A minibinder against a DUF985 domain-containing protein

The target, a DUF985 domain-containing protein or one domain of it, had the sequence: MPLTAEQIIEMLELSPHPEGGHYRQTWAADAPEGTRPAGTCIYFLLKAGEQSHWHRVDAAEIWLWHAGAPLVLSLSATDEGPKQDLPLGPDLAAGERPQLVVPPGHWQAARSTGDWTLVSCTVSPGFRFEGFTLAPPEFDIP

The starting binder, 65 residues long, had the sequence: SVARRLRRKRRLYFRHYYRTWLIWARTEPGLSGEEKARLLAHYLRQAVRNVRRARRELEREAARQ

Here is the predicted structure of the unmutated complex.
């Protein structure tokens, strides 16, 4: 029997993320107190009907597909777009890629194309809350 | 009117960014009280910036009639 999103959330101990979906940080590189780690990594899960709302981080982010449906990762260097929609998934022949990079400061958004998608996201240098910008609710990039 | 639409957007944006902070405060047990306070200020500044942008957009729309 395939796992449900709710089972995955419980098994991986995921919590809600402000952008949407559920996450847990699984790793941060060792760093002296007061310094930014070289990198961080999270599990991230999106369900049908959820979105990772437009956001940006002050570091490079890599999305790594693990399981479930393919996910559409939307990127834009600017507030005005146009956005680029990229399929994150395992079907190379269909043009999907299991690994995609978001440059620092680019807007990103995402949605699953099925019941759920499980990924990891890495951030280099490591994620910091002050470096995370979430767009206002009705913000959209054409 | 522009004023009424802006008040609605202001309410939505402050609720949105306060909720963002609240989620971090609940899900990240390692944040100190000082860090939580700094983070709240950070997200409320984002709310202010976006309200100012929305005001400019609404005023431009109104000027075009």
């Amino acid at each position: 029997m395939p796992l449900t999103a709710e089972q995955i959330i419980e098994m991986l101990e995921l919590s809600p993320h402000p952008e949407g979906g559920h996450y847990r940080q699984t790793w941060a590189a060792d760093a002296p107190e007061g310094t930014r780690p070289a990198g961080t990594c999270i599990y991230f899960l999106l369900k049908a009907g959820e979105q990772s709302h437009w956001h940006r981080v002050d570091a490079a982010e890599i999305w790594l597909w693990h399981a479930g449906a393919p996910l559409v990762l939307s990127l834009s260097a600017t507030d005005e777009g146009p956005k680029q929609d990229l399929p994150l998934g395992p079907d190379l022949a269909a043009g999907e890629r299991p690994q995609l990079v978001v440059p620092p400061g680019h807007w990103q958004a995402a949605r699953s194309t099925g019941d759920w998608t499980l990924v990891s996201c890495t951030v280099s240098p490591g994620f910091r809350f002050e470096g995370f910008t979430l767009a206002p609710p009705e913000f959209d990039i054409p | 009117s522009v004023a009424r639409r802006l008040r609605r957007k202001r309410r939505l944006y402050f609720r949105h960014y306060y909720r963002t902070w609240l989620i971090w405060a609940r899900t990240e047990p390692g944040l100190s009280g000082e860090e939580k306070a700094r983070l709240l200020a950070h997200y409320l500044r984002q709310a202010v910036r976006n309200v100012r942008r929305a005001r400019r957009e609404l005023e431009r729309e109104a000027a075009r009639q």

The site on the target included a stretch from Ser15 to Pro18, the aromatic residues Tyr23, Phe127, Phe129 and Phe132, and a segment running from Thr133 to Glu138. The binder met it with two helices and their connecting loop. All structures and outcomes described here were predicted by computation, and none was tested experimentally. In each round, a script mutated the best binder so far, called the reference.

Round 1 combined Glu28Asp and Leu39Tyr. Glu28, in the loop, hydrogen-bonded to target Tyr23, and both it and Leu39, on the second helix, lay against target Phe129. The predicted verdict for binding was impairment. Tyr39 still met target Phe129, but Asp28 made no lasting contact. The shorter acid may have lacked reach, although the mutations were not separated.

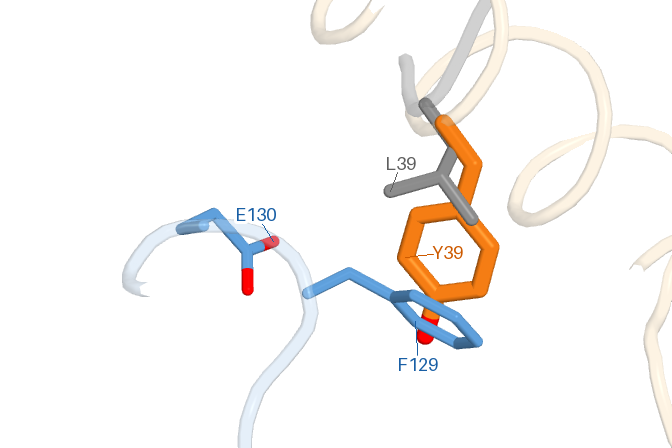
Leu39Tyr is shown with the old side chain in gray, the new one in orange, and target Phe129 and Glu130 in blue. In every panel, a dashed line is a polar contact in that particular model; the text follows the consensus of the predictions, so the two can differ.

Round 2 made Thr20Ala on the first helix, where threonine rested against target Pro18 and Leu134. When it was introduced, predicted binding improved, and the mutant became the reference. Alanine only grazed those residues, while backbone hydrogen bonds from binder His42 and Tyr43 were rearranged or lost. A smaller side chain probably let the surrounding interface settle more comfortably.

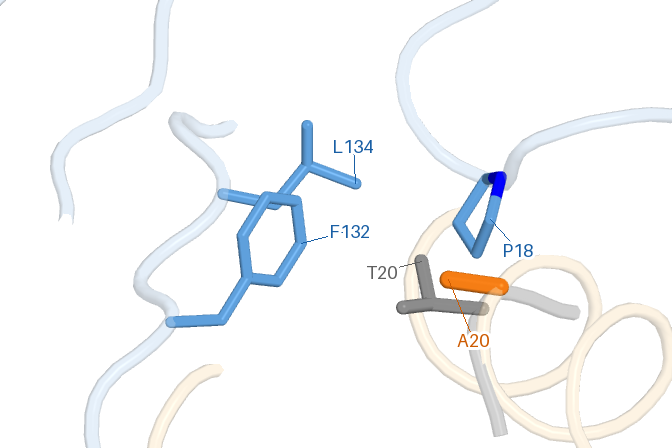
Thr20Ala is shown with target Pro18, Phe132 and Leu134.

Round 3 paired Trp24Phe with Glu35Asp. Trp24, on the first helix, touched target His17, Pro18, Tyr23, Phe127 and Phe129; Glu35, on the second, had no stable partner. The pair was expected to leave binding about as it was, and was not kept. Phe24 exchanged target Tyr23 and Phe127 for Phe132, perhaps an even trade, and Asp35 remained unengaged.

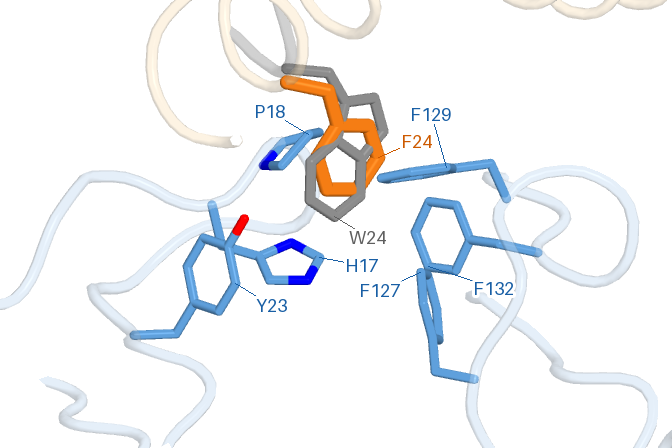
Trp24Phe is shown with target His17, Pro18, Tyr23, Phe127, Phe129 and Phe132.

Round 4 introduced Tyr17Ile and Trp24Val. Tyr17, on the first helix, hydrogen-bonded to the backbone of target Leu134 and touched Leu134 and Pro136, while Trp24 lay among the target's aromatic rings. The computed verdict was weaker binding. Ile17 lost the hydrogen bond, and Val24 reached only target Pro18 and Phe129. Either loss could have explained the decline.

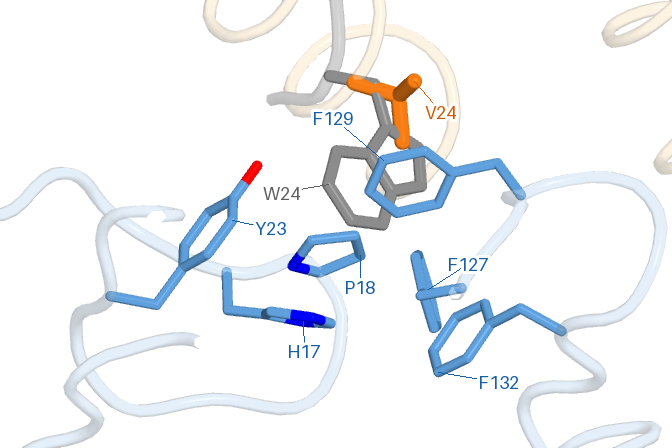
Trp24Val is shown with target Pro18, Tyr23, Phe127 and Phe129.

Round 5 applied Trp24Phe alone to the same aromatic contact. With this mutation, modelled binding held roughly steady, and the reference stood. Phe24 again met target His17, Pro18, Phe129 and Phe132, suggesting that a phenyl ring could stand in for the larger indole.

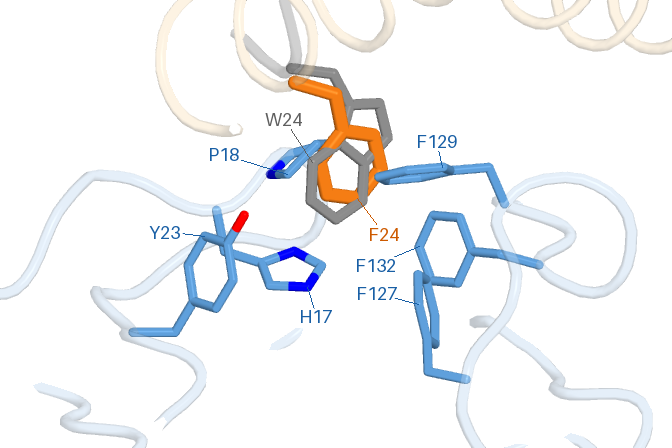
Trp24Phe is shown with target His17, Pro18, Phe129 and Phe132.

Round 6 combined Ala20Trp and Leu31Met. Ala20 grazed target Pro18 and Leu134, and Leu31, in the loop, touched target Phe129. The pair was expected to weaken binding greatly. Both new residues lay against the same partners, but binder Ile23 lost target Pro16 and His17, and binder Thr27 lost target Ser15. The indole may have propped the helix away from that strand, though methionine could have contributed.

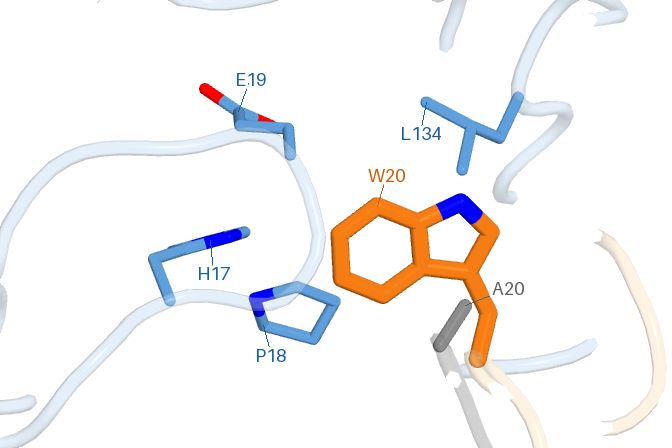
Ala20Trp is shown with target His17, Pro18, Glu19 and Leu134.

Round 7 joined Ala20Phe, facing target Pro18 and Leu134, to Asn50Ser, on the second helix against target Pro136. The predicted verdict was impaired binding. Ser50 kept its contact, and Phe20 spread over target Pro18, Glu19, Phe132 and Leu134. Binder Ile23 and Thr27 lost the same contacts as in the previous round, again suggesting crowding at position 20.

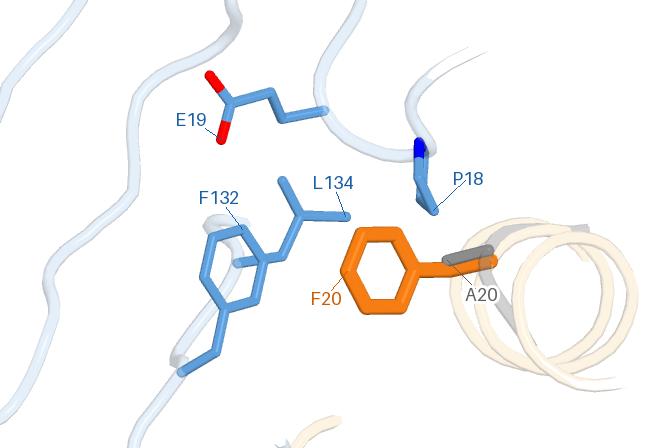
Ala20Phe is shown with target Pro18, Glu19, Phe132 and Leu134.

Round 8 made Lys9His and Gln46His. Lys9, on the first helix, formed a salt bridge with target Glu138. Gln46, on the second, touched target Thr133 and hydrogen-bonded to the backbone on either side, at Phe132 and Leu134. When both were replaced, predicted binding declined sharply. The binder could not be placed reliably, so its new contacts were unknown. Histidine, usually uncharged and less flexible, may have reproduced neither role.

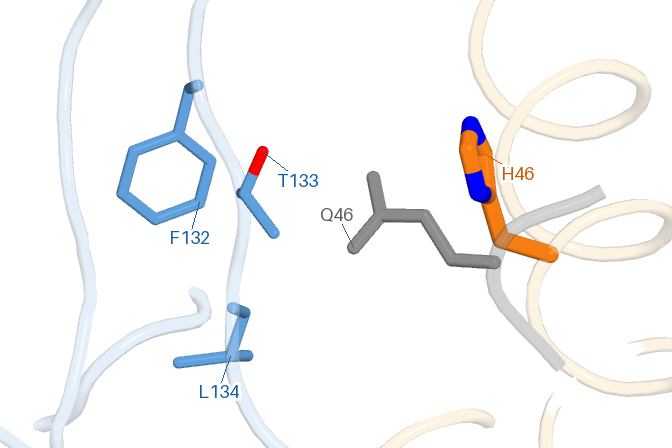
Gln46His is shown with target Phe132, Thr133 and Leu134.

Round 9 used Glu28Arg to reverse the charge of the loop residue touching target Tyr23 and Phe129. It was expected to leave binding essentially unchanged, and was not kept. Arginine preserved both the hydrogen bond and the packing, so reach seemed to matter more here than the sign of the charge.

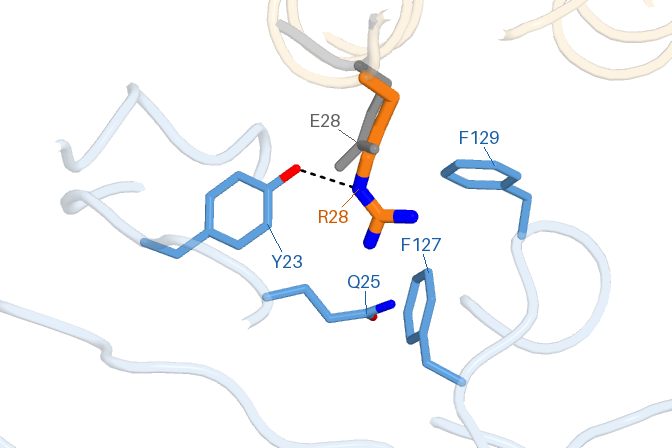
Glu28Arg is shown with target Tyr23, Gln25, Phe127 and Phe129.

Round 10 combined Trp24Phe, among the target's aromatic rings, with Tyr43Phe, on the second helix against target Phe132. The predicted verdict for binding was improvement, and both mutations entered the reference. Phe43 stayed on target Phe132, which Phe24 now also touched. Since Trp24Phe alone had been neutral, removing the tyrosine hydroxyl appeared decisive, at least alongside Phe24. Tyr43 had made no hydrogen bond to the target since round 2, and burying an unpaired hydroxyl is generally costly.

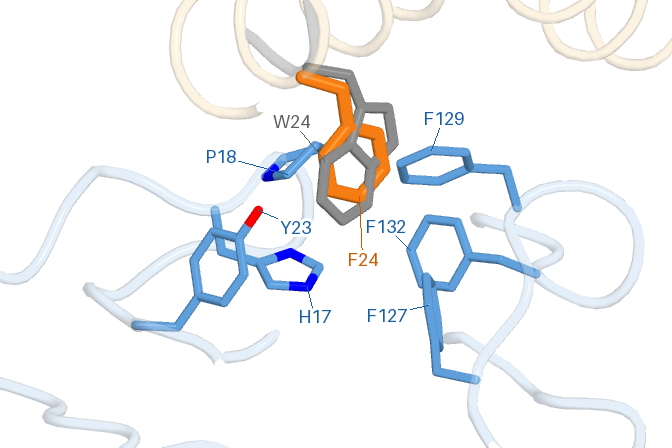
Trp24Phe is shown with target Pro18, Tyr23, Phe127, Phe129 and Phe132.

Round 11 introduced Arg10Ala and Glu28Leu. Arg10, on the first helix, had no lasting target contact, while Glu28 bonded to target Tyr23 and touched Phe129. With this pair, modelled binding improved, and both were carried forward. Ala10 stayed unengaged, Leu28 settled on target Phe127, and binder Pro29 and Arg38 reached target Gln25 and Phe129, respectively. A nonpolar loop residue plausibly suited the aromatic surface, but its share of the gain was not isolated.

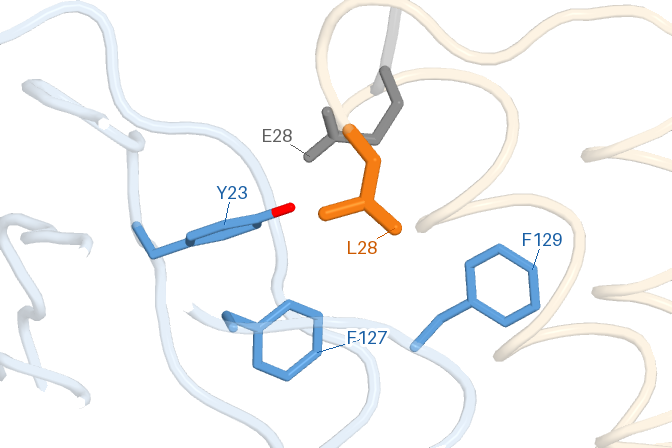
Glu28Leu is shown with target Tyr23, Phe127 and Phe129.

Round 12 made His42Tyr on the second helix, where histidine lay against target Phe129 and Glu130 and bonded to the backbone of Phe129 and Phe132. It was expected to weaken binding. Tyrosine added packing on target Phe132 but moved a hydrogen bond from Phe129 to Glu130, and binder Arg38 lost target Phe129. The longer side chain probably matched the backbone geometry less well.

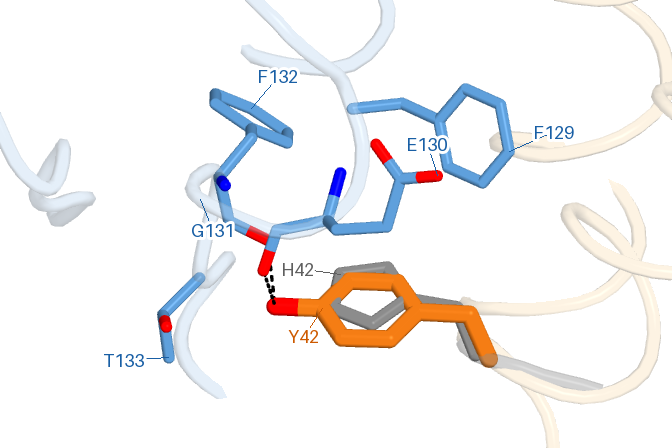
His42Tyr is shown with target Phe129, Glu130 and Phe132.

Round 13 made Ala20Phe alone, where alanine now rested on target Pro18. The computed verdict for binding was severe impairment. The ring touched target His17, Pro18, Glu19, Phe132 and Leu134, but binder Pro29 and Leu31 lost their partners. Bulk at position 20 apparently gained local contact at the expense of the overall fit.

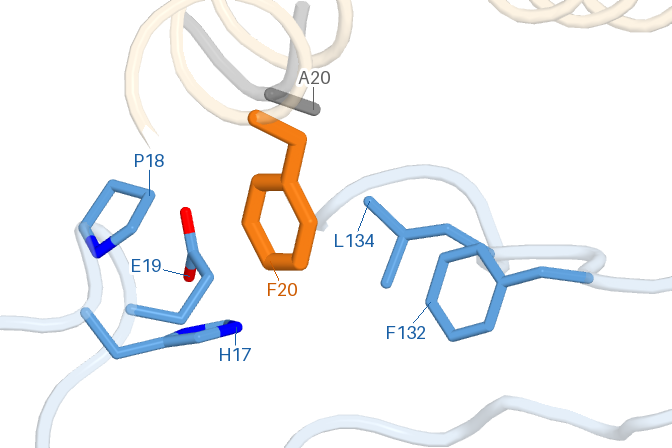
Ala20Phe is shown with target His17, Pro18, Glu19, Phe132 and Leu134.

Round 14 paired His16Arg with Asn50Gln. His16, on the first helix, touched target Leu134, Pro136 and Pro137 and bonded to the backbone of Ala135; binder Asn50 also met target Pro136. When both were introduced, predicted binding declined. Gln50 kept its partner, whereas Arg16 retained only target Pro137. Loss of the compact, hydrogen-bonding ring was the likelier cause, though it was not tested alone.

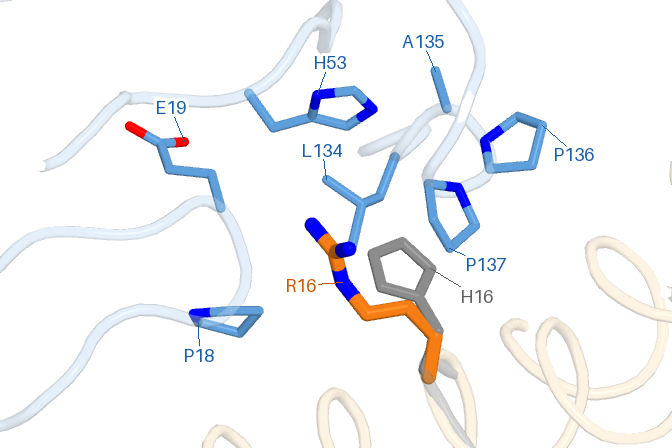
His16Arg is shown with target Leu134, Ala135, Pro136 and Pro137.

Round 15 combined Arg7Ala and Glu35Asp. Arg7, on the first helix, had no stable partner, and Glu35 only brushed target Phe129. The pair was expected to leave binding much as it was, and the reference stood. Ala7 and Asp35 were just as peripheral, which probably explained the tolerance.

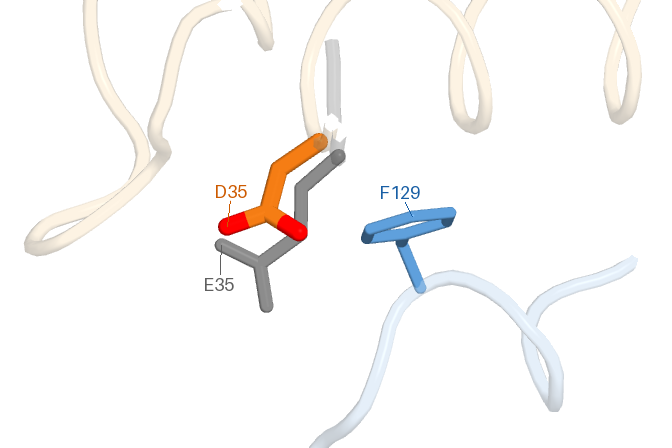
Glu35Asp is shown with target Phe129.

Round 16 introduced Thr27Ile and Arg38Glu. Thr27, ending the first helix, touched and hydrogen-bonded to target Tyr23; Arg38, on the second, lay against target Phe129. The predicted verdict was much weaker binding. Ile27 met target Ser15 and Tyr23 without the bond, Glu38 scarcely reached target Phe129, and binder Leu28, Pro29 and Leu31 lost their contacts. Either mutation might have unseated the loop, through the missing hydroxyl or through repulsion from target Glu130.

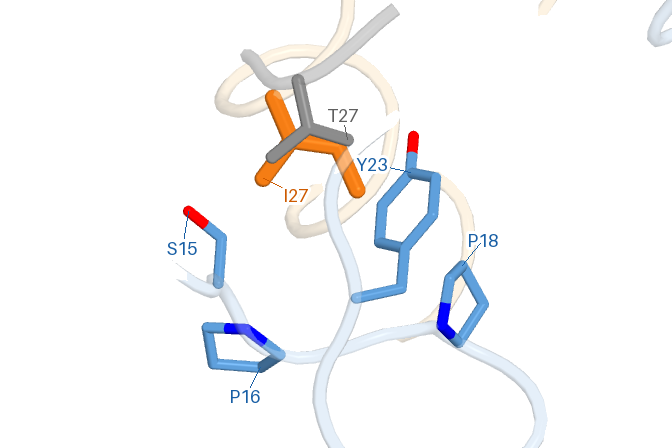
Thr27Ile is shown with target Ser15, Pro16, Pro18 and Tyr23.

Round 17 made Tyr17Leu, where tyrosine lay against target Leu134 and bonded to its backbone. With this mutation, modelled binding fell steeply. Leucine kept the packing but not the bond, and binder His16, Pro29 and His42 also lost contacts. Nonpolar contact alone seemed insufficient at this position.

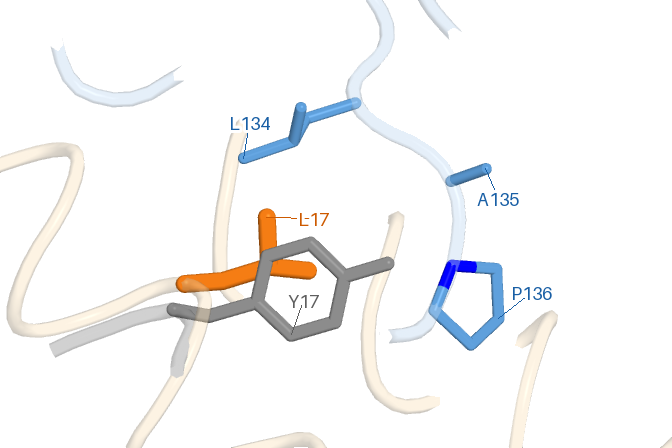
Tyr17Leu is shown with target Leu134, Ala135 and Pro136.

Round 18 combined Ala20Thr and Ile23Val. Ala20 touched target Pro18, and Ile23, a helical turn away, covered target Pro16, His17 and Pro18. The pair was expected to weaken binding greatly. Thr20 regained target Leu134, while Val23 held only target Pro18. Threonine had already fared worse than alanine in round 2, and the shorter valine may have compounded the cost.

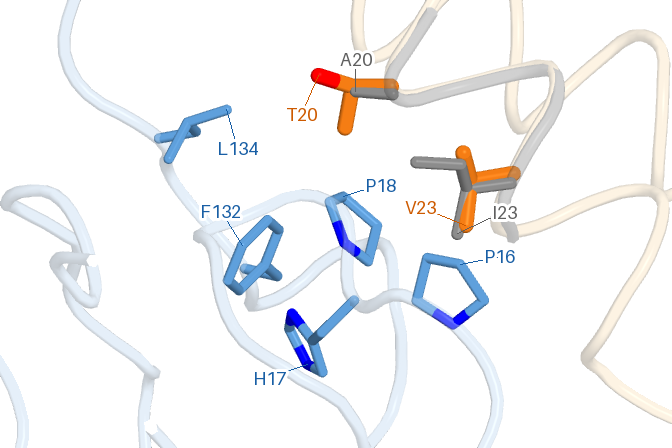
Ile23Val and Ala20Thr are shown with target Pro16, His17, Pro18, Phe132 and Leu134.

Round 19 joined Tyr17Gln, at the contact with target Leu134, to Ile23Val, over target Pro16 to Pro18. The predicted verdict for binding was severe impairment. Gln17 kept the backbone hydrogen bond but lost the packing, and Val23 lost target Pro16. Taken with round 17, this suggested that both the ring and the hydroxyl of tyrosine mattered, although valine could also have been responsible.

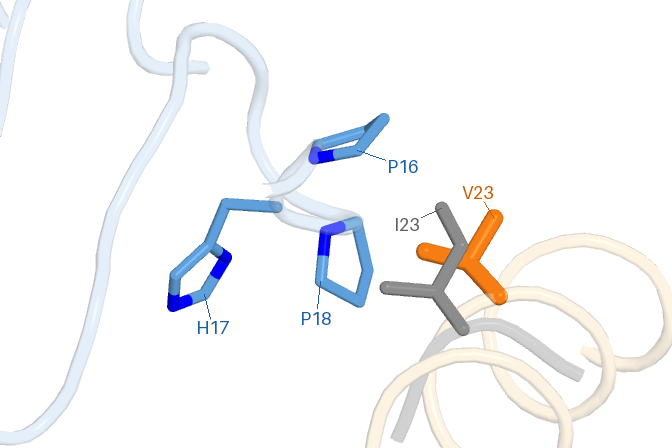
Ile23Val is shown with target Pro16, His17 and Pro18.

The best design was the reference from round 11, carrying Arg10Ala, Thr20Ala, Trp24Phe, Glu28Leu and Tyr43Phe. It was predicted to bind far better than the starting design, with a confidently modelled interface. Its sequence was: SVARRLRRKARLYFRHYYRAWLIFARTLPGLSGEEKARLLAHFLRQAVRNVRRARRELEREAARQ

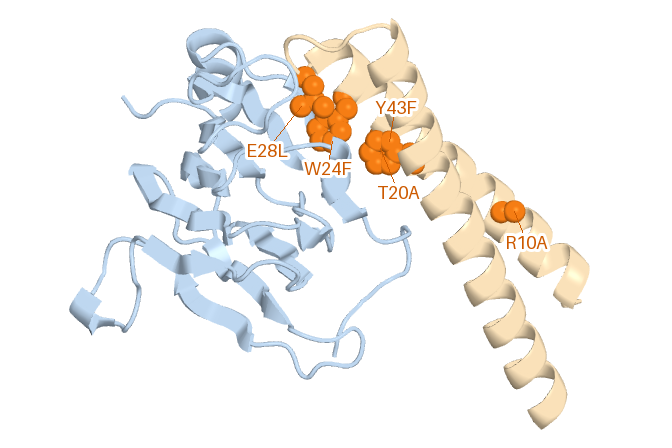
The whole final complex is shown with the target in pale blue, the binder in pale orange and the mutated side chains as orange spheres.

The predictions favored a binder that met the target's aromatic patch with nonpolar side chains: Phe24 and Phe43 on the helices and, less certainly, Leu28 in the loop. Opposite target Pro18, they favored a small alanine at binder position 20, with isoleucine at 23. The preferred design bonded to the target backbone through His16, Tyr17, His42 and Gln46, while its Thr27 bonded to target Tyr23 and its Lys9 paired with target Glu138. Binder positions 7, 10 and 35 tolerated the changes tried. The predictions argued against bulk at position 20, shorter side chains at 23 and 24 such as valine, and replacement of the backbone-bonding residues, even where the substitute touched more of the target.